Student: How can a binder cover exposed aromatic and proline rings while accommodating the polar loops around them? That is the problem at this site on isochorismatase, and we begin with a 74-residue minibinder.

The target: MGKALLIIDMQVMPFVWKNYGGKPLYQEEKLLENTKCLINKARKRNSPVFYIMYTEPEGSPRSENQPLWQVHEQIAPAAHDHVIIKHYADSFLESELNTQLQDYGIDTLVMCGIQTDYCVDTTVKSGYSRGYKVELVKDCHSTYDSDGLTAVQIINHHNSILAQFAAIVHSSEVQF

The starting binder: NMTPAQKEIFEFYEKLLPKLAEKADEKGLSEEQKKELYSQFKLTLDSAIKSGDVKKGKETLKNTAKLGDKEPRQ

In silico complex, binder last:
Amino acid sequence: MGKALLIIDMQVMPFVWKNYGGKPLYQEEKLLENTKCLINKARKRNSPVFYIMYTEPEGSPRSENQPLWQVHEQIAPAAHDHVIIKHYADSFLESELNTQLQDYGIDTLVMCGIQTDYCVDTTVKSGYSRGYKVELVKDCHSTYDSDGLTAVQIINHHNSILAQFAAIVHSSEVQF
Amino acid sequence: NMTPAQKEIFEFYEKLLPKLAEKADEKGLSEEQKKELYSQFKLTLDSAIKSGDVKKGKETLKNTAKLGDKEPRQ
């Protein structure tokens, strides 16, 4: 019976999207700070850390091993951390995630990452449906403004509605 | 000392730079954002050079130069 940390899509591309003329990721520095603290907590307790990496086909700037595909340097994986390749919003769909979580006897998933209203939302619901206990770290996920909703509105809304599928916790409250 | 493949990839990268610069100005990027953009685009070039695959390298460079034209989601 154990906990794992799942770090969803915290790769370079979302953080540099603004440099390509896109929208900035909401509070990217705070996101990285809070996530780094979370990772340190997990590592101190020898809880497994899984980096879930969205991966596109060859020829894409987000294909495997491309610069924009890498995990953000401030939260880089350690040698013993796990990397899971995914191709969909659902981190479980056609990936090794479920198999590896079962191999470690994991029953509780602490989730953080990008985007609140896409991969995070989908993965929370998928984990819940598969029978995992989910803890969503409310200050460790983020997104962009959309056409009609600010990132703050999206984040707050999802922290509210995802409480039906997960325990919603602050990063300071998380224990491994 | 670049190989013919590496030179072809580099020349393609150089052809994309004016388009990238035009886009950066059109989008109103700050000087700091432009420095980051070019630094990041250089990393894509370095990756393509290391691979030596002309077709895939050019494709990745082309697609990277087009980032920001679409939503950040899939």

Tutor: It takes matching both shape and polarity. Every structure and binding outcome here is computed, not measured. We compare each variant with the best design so far, the template.

Student: Binder Leu43 rests on target Pro67, and binder Leu67 on target Trp17, Tyr20 and Pro61. Does L43G+L67G gain or lose predicted affinity?

Tutor: It loses heavily, and no reliable complex is predicted. Glycine probably sacrifices both hydrophobic contact and helix stability, though neither edit can be blamed alone.

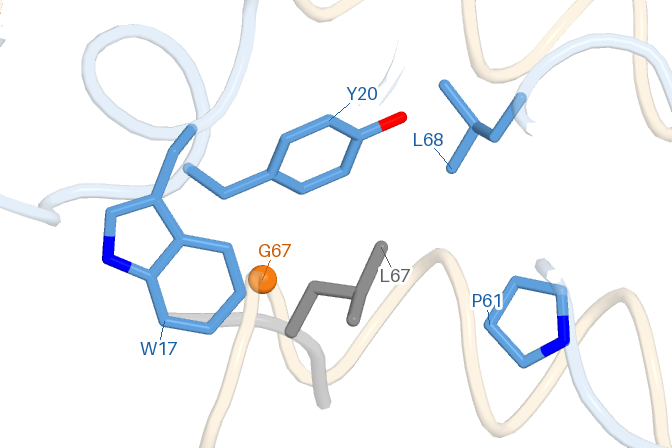
L67G overlaid on the template's pose, with the old side chain gray, the new residue orange, and target Trp17, Tyr20, Pro61 and Leu68 blue. Throughout, dashed lines are the polar contacts of just the one model drawn; the text follows the consensus of the predictions, so the two can differ.

Student: Binder Gly68 grazes target Trp17, Tyr20 and Gly22. Is G68R bad news for modelled binding?

Tutor: Yes, the prediction worsens. Arginine only brushes target Trp17, so it seems to add bulk and charge without finding a partner.

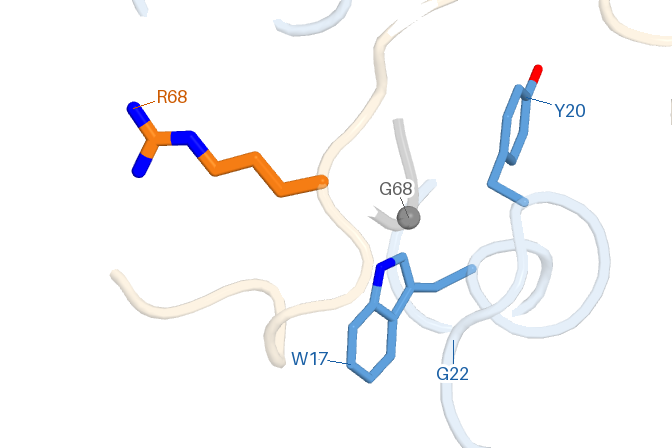
G68R beside target Trp17, Tyr20 and Gly22.

Student: In helix 3, binder Thr64 meets target Tyr20 and Pro61. Is predicted binding better after T64I?

Tutor: No, worse. Isoleucine keeps both and adds target Leu68, but binder Gln40 loses target Val16, and binder Thr60 trades target Gln66 for Pro61. The larger group may displace its neighbours.

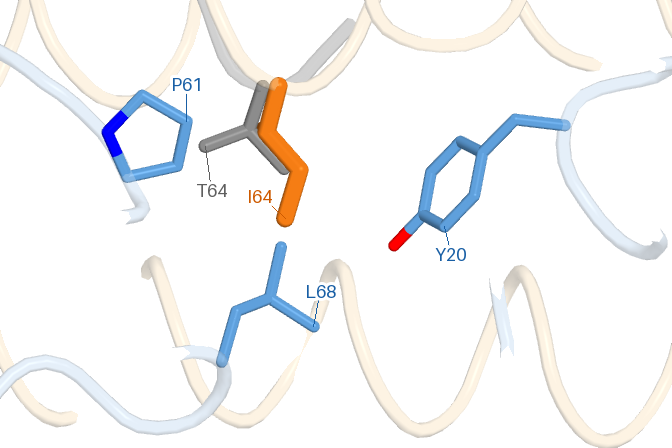
T64I among target Tyr20, Pro61 and Leu68.

Student: Binder Thr44 skims target Gln66 and Pro67, while binder Leu67 covers target Trp17, Tyr20 and Pro61. Can I order T44L+L67Y without expecting weaker binding?

Tutor: No, predicted binding drops. Leucine rests on target Pro67, and tyrosine adds target Met13 and a hydrogen bond to Arg62. These added contacts leave the decline unexplained.

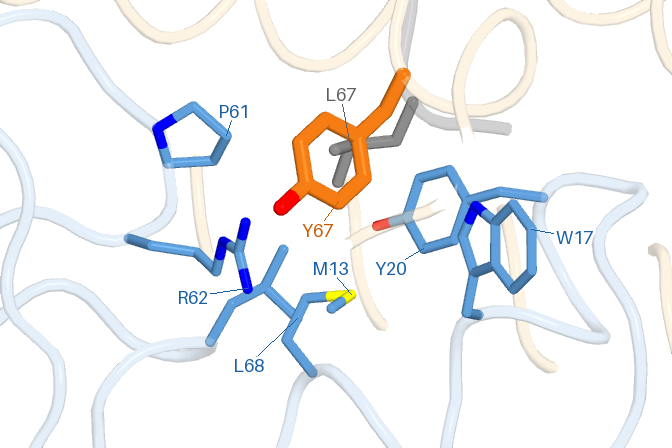
L67Y with target Met13, Trp17, Tyr20, Pro61 and Arg62.

Student: In helix 2, binder Gln40 lies against target Val16. Would Q40M be worth keeping?

Tutor: No, computed binding declines sharply, although methionine keeps that contact and reaches target Leu68. Perhaps this spot prefers a polar amide; the contacts give no clear cause.

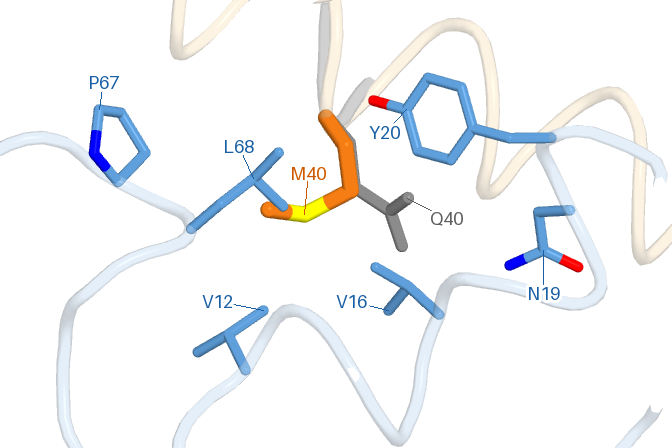
Q40M near target Val16, Tyr20 and Leu68.

Student: Binder Glu59 touches target Gly59. Does E59W gain or lose predicted affinity?

Tutor: Neither. Tryptophan touches the same glycine. Binder Thr60 leaves target Gln66 and hydrogen-bonds to the Gly59 backbone, while binder Asn63 meets target Pro61. The large ring probably finds little to cover.

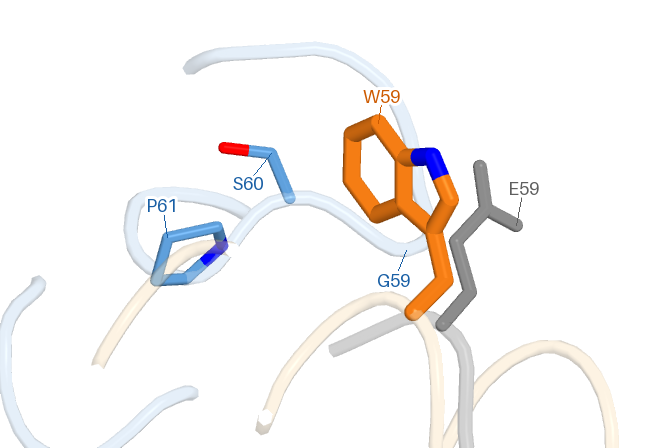
E59W beside target Gly59, Ser60 and Pro61.

Student: That glutamate sits on target Gly59, and the binder's terminal Gln74 on target Tyr118. Is E59R+Q74A bad news?

Tutor: Neither good nor bad, by prediction. Arginine stays on target Gly59, and alanine meets target Tyr54. Neither original side chain seems essential, unless the edits offset each other.

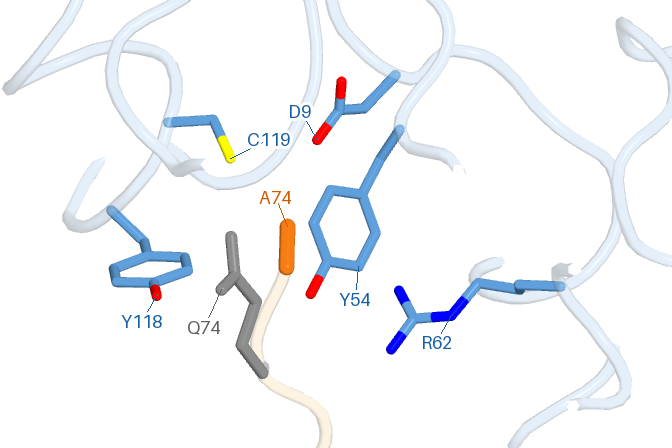
Q74A near target Tyr54 and Tyr118, with the old binder overlaid on the new pose.

Student: In helix 2, binder Leu37 presses against target Asn19 and Tyr20. Is modelled binding better after L37A?

Tutor: Far better in the model, and this becomes the template. Alanine keeps both contacts, and the backbones of binder Ala37 and Phe41 now hydrogen-bond to target Tyr20. Binder Lys23 bonds to that tyrosine's backbone and binder Gln33 meets target Asn19, although binder Leu67 leaves target Pro61. A smaller side chain likely lets the tyrosine settle against the helix.

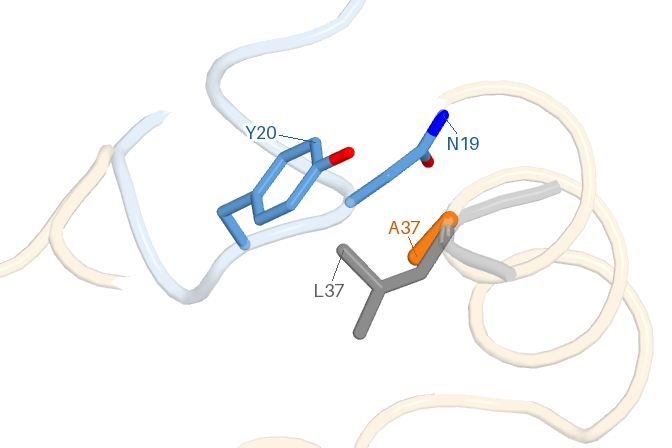
L37A beside target Asn19 and Tyr20.

Student: Binder loop residue Leu29 grazes target Lys18 through Gly21, and binder Gly68 skims target Trp17 and Tyr20 through Gly22. Can I safely order L29V+G68A?

Tutor: Yes, binding is expected to improve, so both edits join L37A in the template. Valine makes only glancing contact, while alanine rests on target Gly21. Binder Leu67 gains target Leu68 and bonds through its backbone to target Trp17, which binder Glu71 now touches. A few polar links disappear, including binder Lys23's. Alanine may fill a small gap and steady the helix, but the credit belongs to the pair.

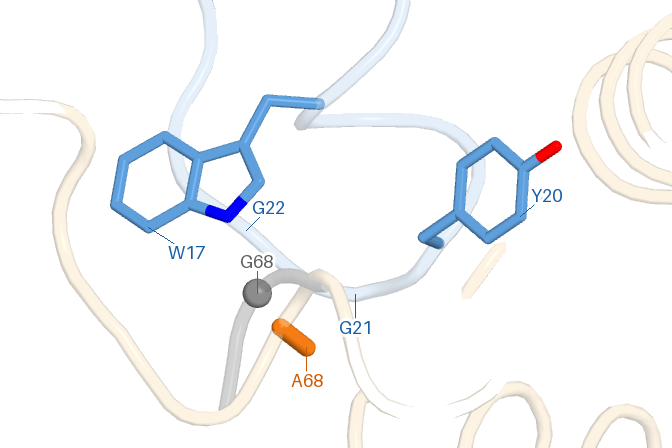
G68A with target Trp17, Tyr20, Gly21 and Gly22.

Student: Binder Ser51, in helix 2, has no lasting contact with the target. Would S51E be worth adopting?

Tutor: No, predicted binding falls steeply, with no dependable placement of the binder. Contacts cannot explain this; glutamate might disturb the binder's own fold.

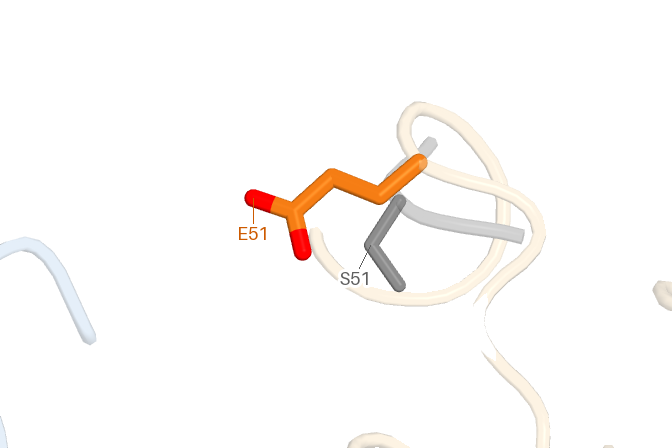
S51E overlaid on the template's pose, with no target residue close enough to draw.

Student: Binder Thr60 meets target Gln66, and binder Leu67 now covers target Met13, Trp17, Tyr20 and Leu68. Does T60S+L67I gain or lose computed affinity?

Tutor: The computed loss is large. Serine hydrogen-bonds to target Gln66. Isoleucine keeps the backbone bond but trades packing against target Trp17 and Leu68 for Pro61, and binder Glu71 also leaves the tryptophan. Uncovering that ring may be costly, though either edit could contribute.

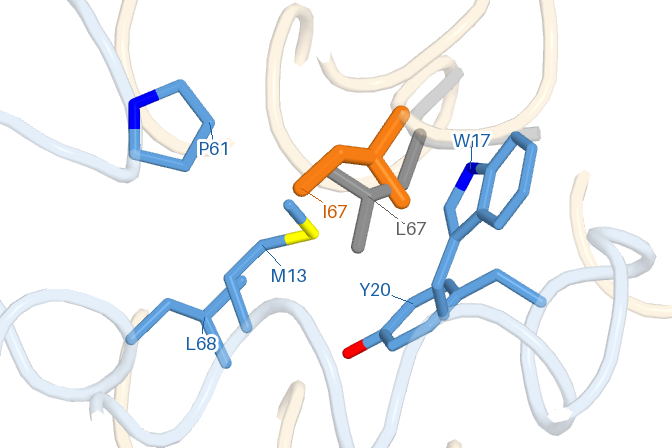
L67I among target Met13, Trp17, Tyr20, Pro61 and Leu68.

Student: Binder Ala68 rests on target Gly21. Is A68W bad news?

Tutor: Yes, very bad for predicted binding. Tryptophan lies against target Asn19 and Tyr20, which lose their hydrogen bonds to binder Glu36 and Ala37, respectively. Its bulk probably pries this region apart.

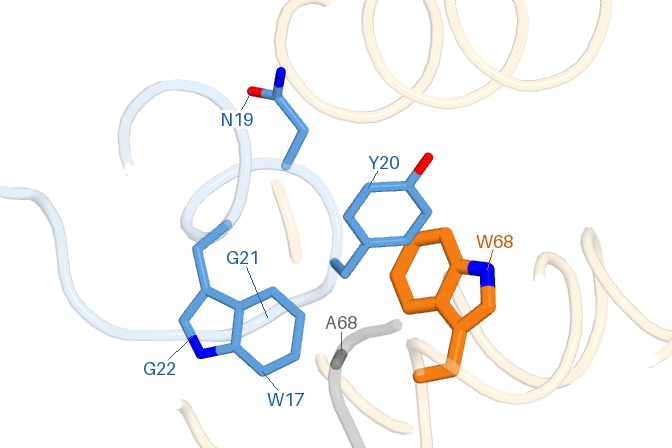
A68W near target Trp17, Asn19, Tyr20 and Gly21.

Student: Binder Thr44 still just brushes target Gln66 and Pro67. Is predicted binding better after T44V?

Tutor: It is about unchanged. Valine brushes the same pair, though binder Leu67 loses target Leu68. Valine resembles threonine in shape, which suggests the hydroxyl is dispensable.

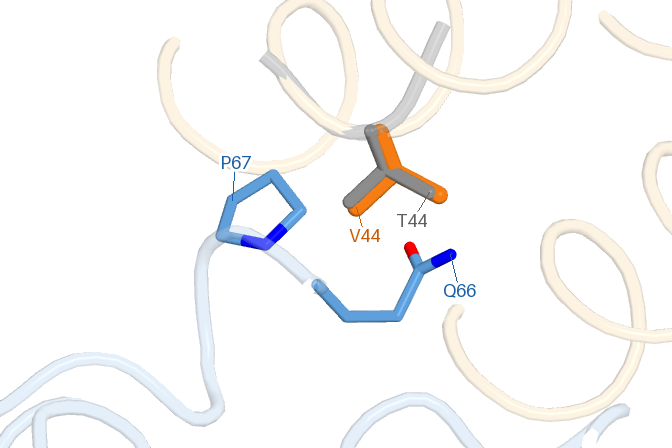
T44V beside target Gln66 and Pro67.

Student: Binder Leu67 covers its hydrophobic patch, and binder Pro72 touches target Met13, Trp17 and Tyr144, its backbone bonding to target Arg62. Can I order L67Q+P72R without worry?

Tutor: No, expected binding drops greatly, and no trustworthy arrangement emerges. Two polar, flexible side chains probably suit this nonpolar surface poorly.

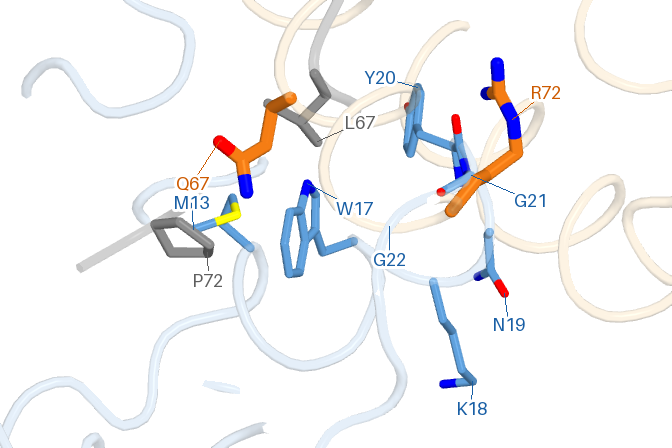
L67Q+P72R overlaid on the template's pose, near target Met13, Trp17 and Tyr20.

Student: Binder Thr64 now leans on target Tyr20 alone. Would T64L be worth keeping?

Tutor: No, modelled binding is far worse and the binder's placement becomes uncertain. With isoleucine also unfavourable, threonine's small size or its hydroxyl seems to matter.

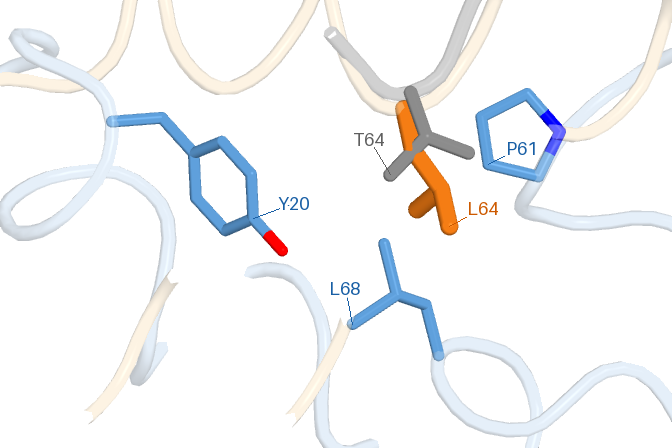
T64L overlaid on the template's pose, near target Tyr20, Pro61 and Leu68.

Student: Binder Phe41's backbone bonds to target Tyr20, and binder Pro72 engages target Met13, Trp17, Arg62 and Tyr144. Does F41I+P72V gain or lose predicted affinity?

Tutor: A large loss is predicted. Isoleucine touches target Tyr20, but the backbone bonds from binder positions 37 and 41 vanish. Valine keeps only target Trp17 and Tyr144. Either a shifted tyrosine or a looser binder tail could be responsible.

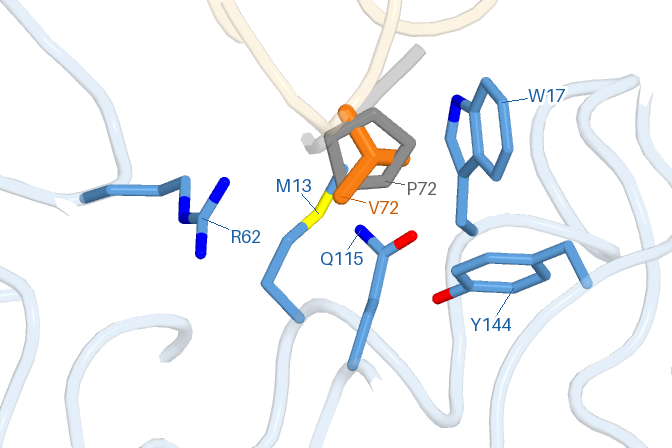
P72V with target Met13, Trp17, Arg62 and Tyr144.

Student: Which design comes out best?

Tutor: The template carrying L29V+L37A+G68A, confidently modelled and predicted to bind far better than the start: NMTPAQKEIFEFYEKLLPKLAEKADEKGVSEEQKKEAYSQFKLTLDSAIKSGDVKKGKETLKNTAKLADKEPRQ

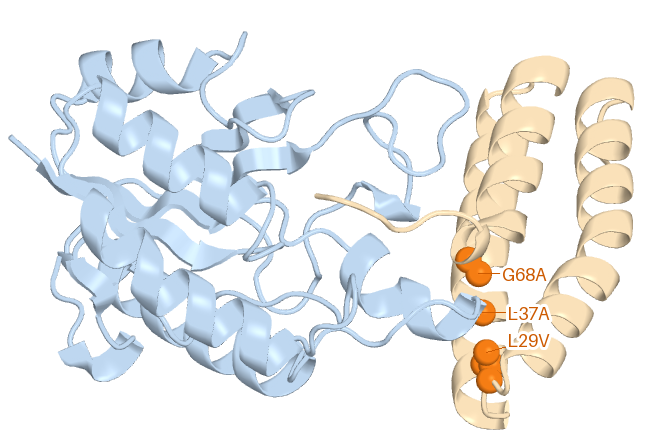
The final complex, with the target pale blue, the binder pale orange and the side chains changed by L29V+L37A+G68A as orange spheres.

Student: So what does this target want from a binder?

Tutor: The predictions favor a close fit around target Tyr20 and nonpolar cover over target Met13 and Trp17. On the binder, the clearest preference is a small residue at 37, where alanine appears to let the backbone at 37 and 41 reach the tyrosine. Alanine at 68 is favored together with Val29. Binder Leu67 and Pro72 supply the cover and, like Phe41, seem best kept, though that evidence comes from paired edits. Polar Gln40, compact Thr64 and, away from the interface, Ser51 are also preferred, while binder position 59 tolerates variety and 44 accepts valine.

The predictions disfavor bulk at binder position 68, larger hydrophobic groups at 64, and stripping the leucines at 43 and 67 together. Extra contacts alone are a poor guide here: several variants add them and fare worse, while the largest predicted gain comes from trimming a side chain.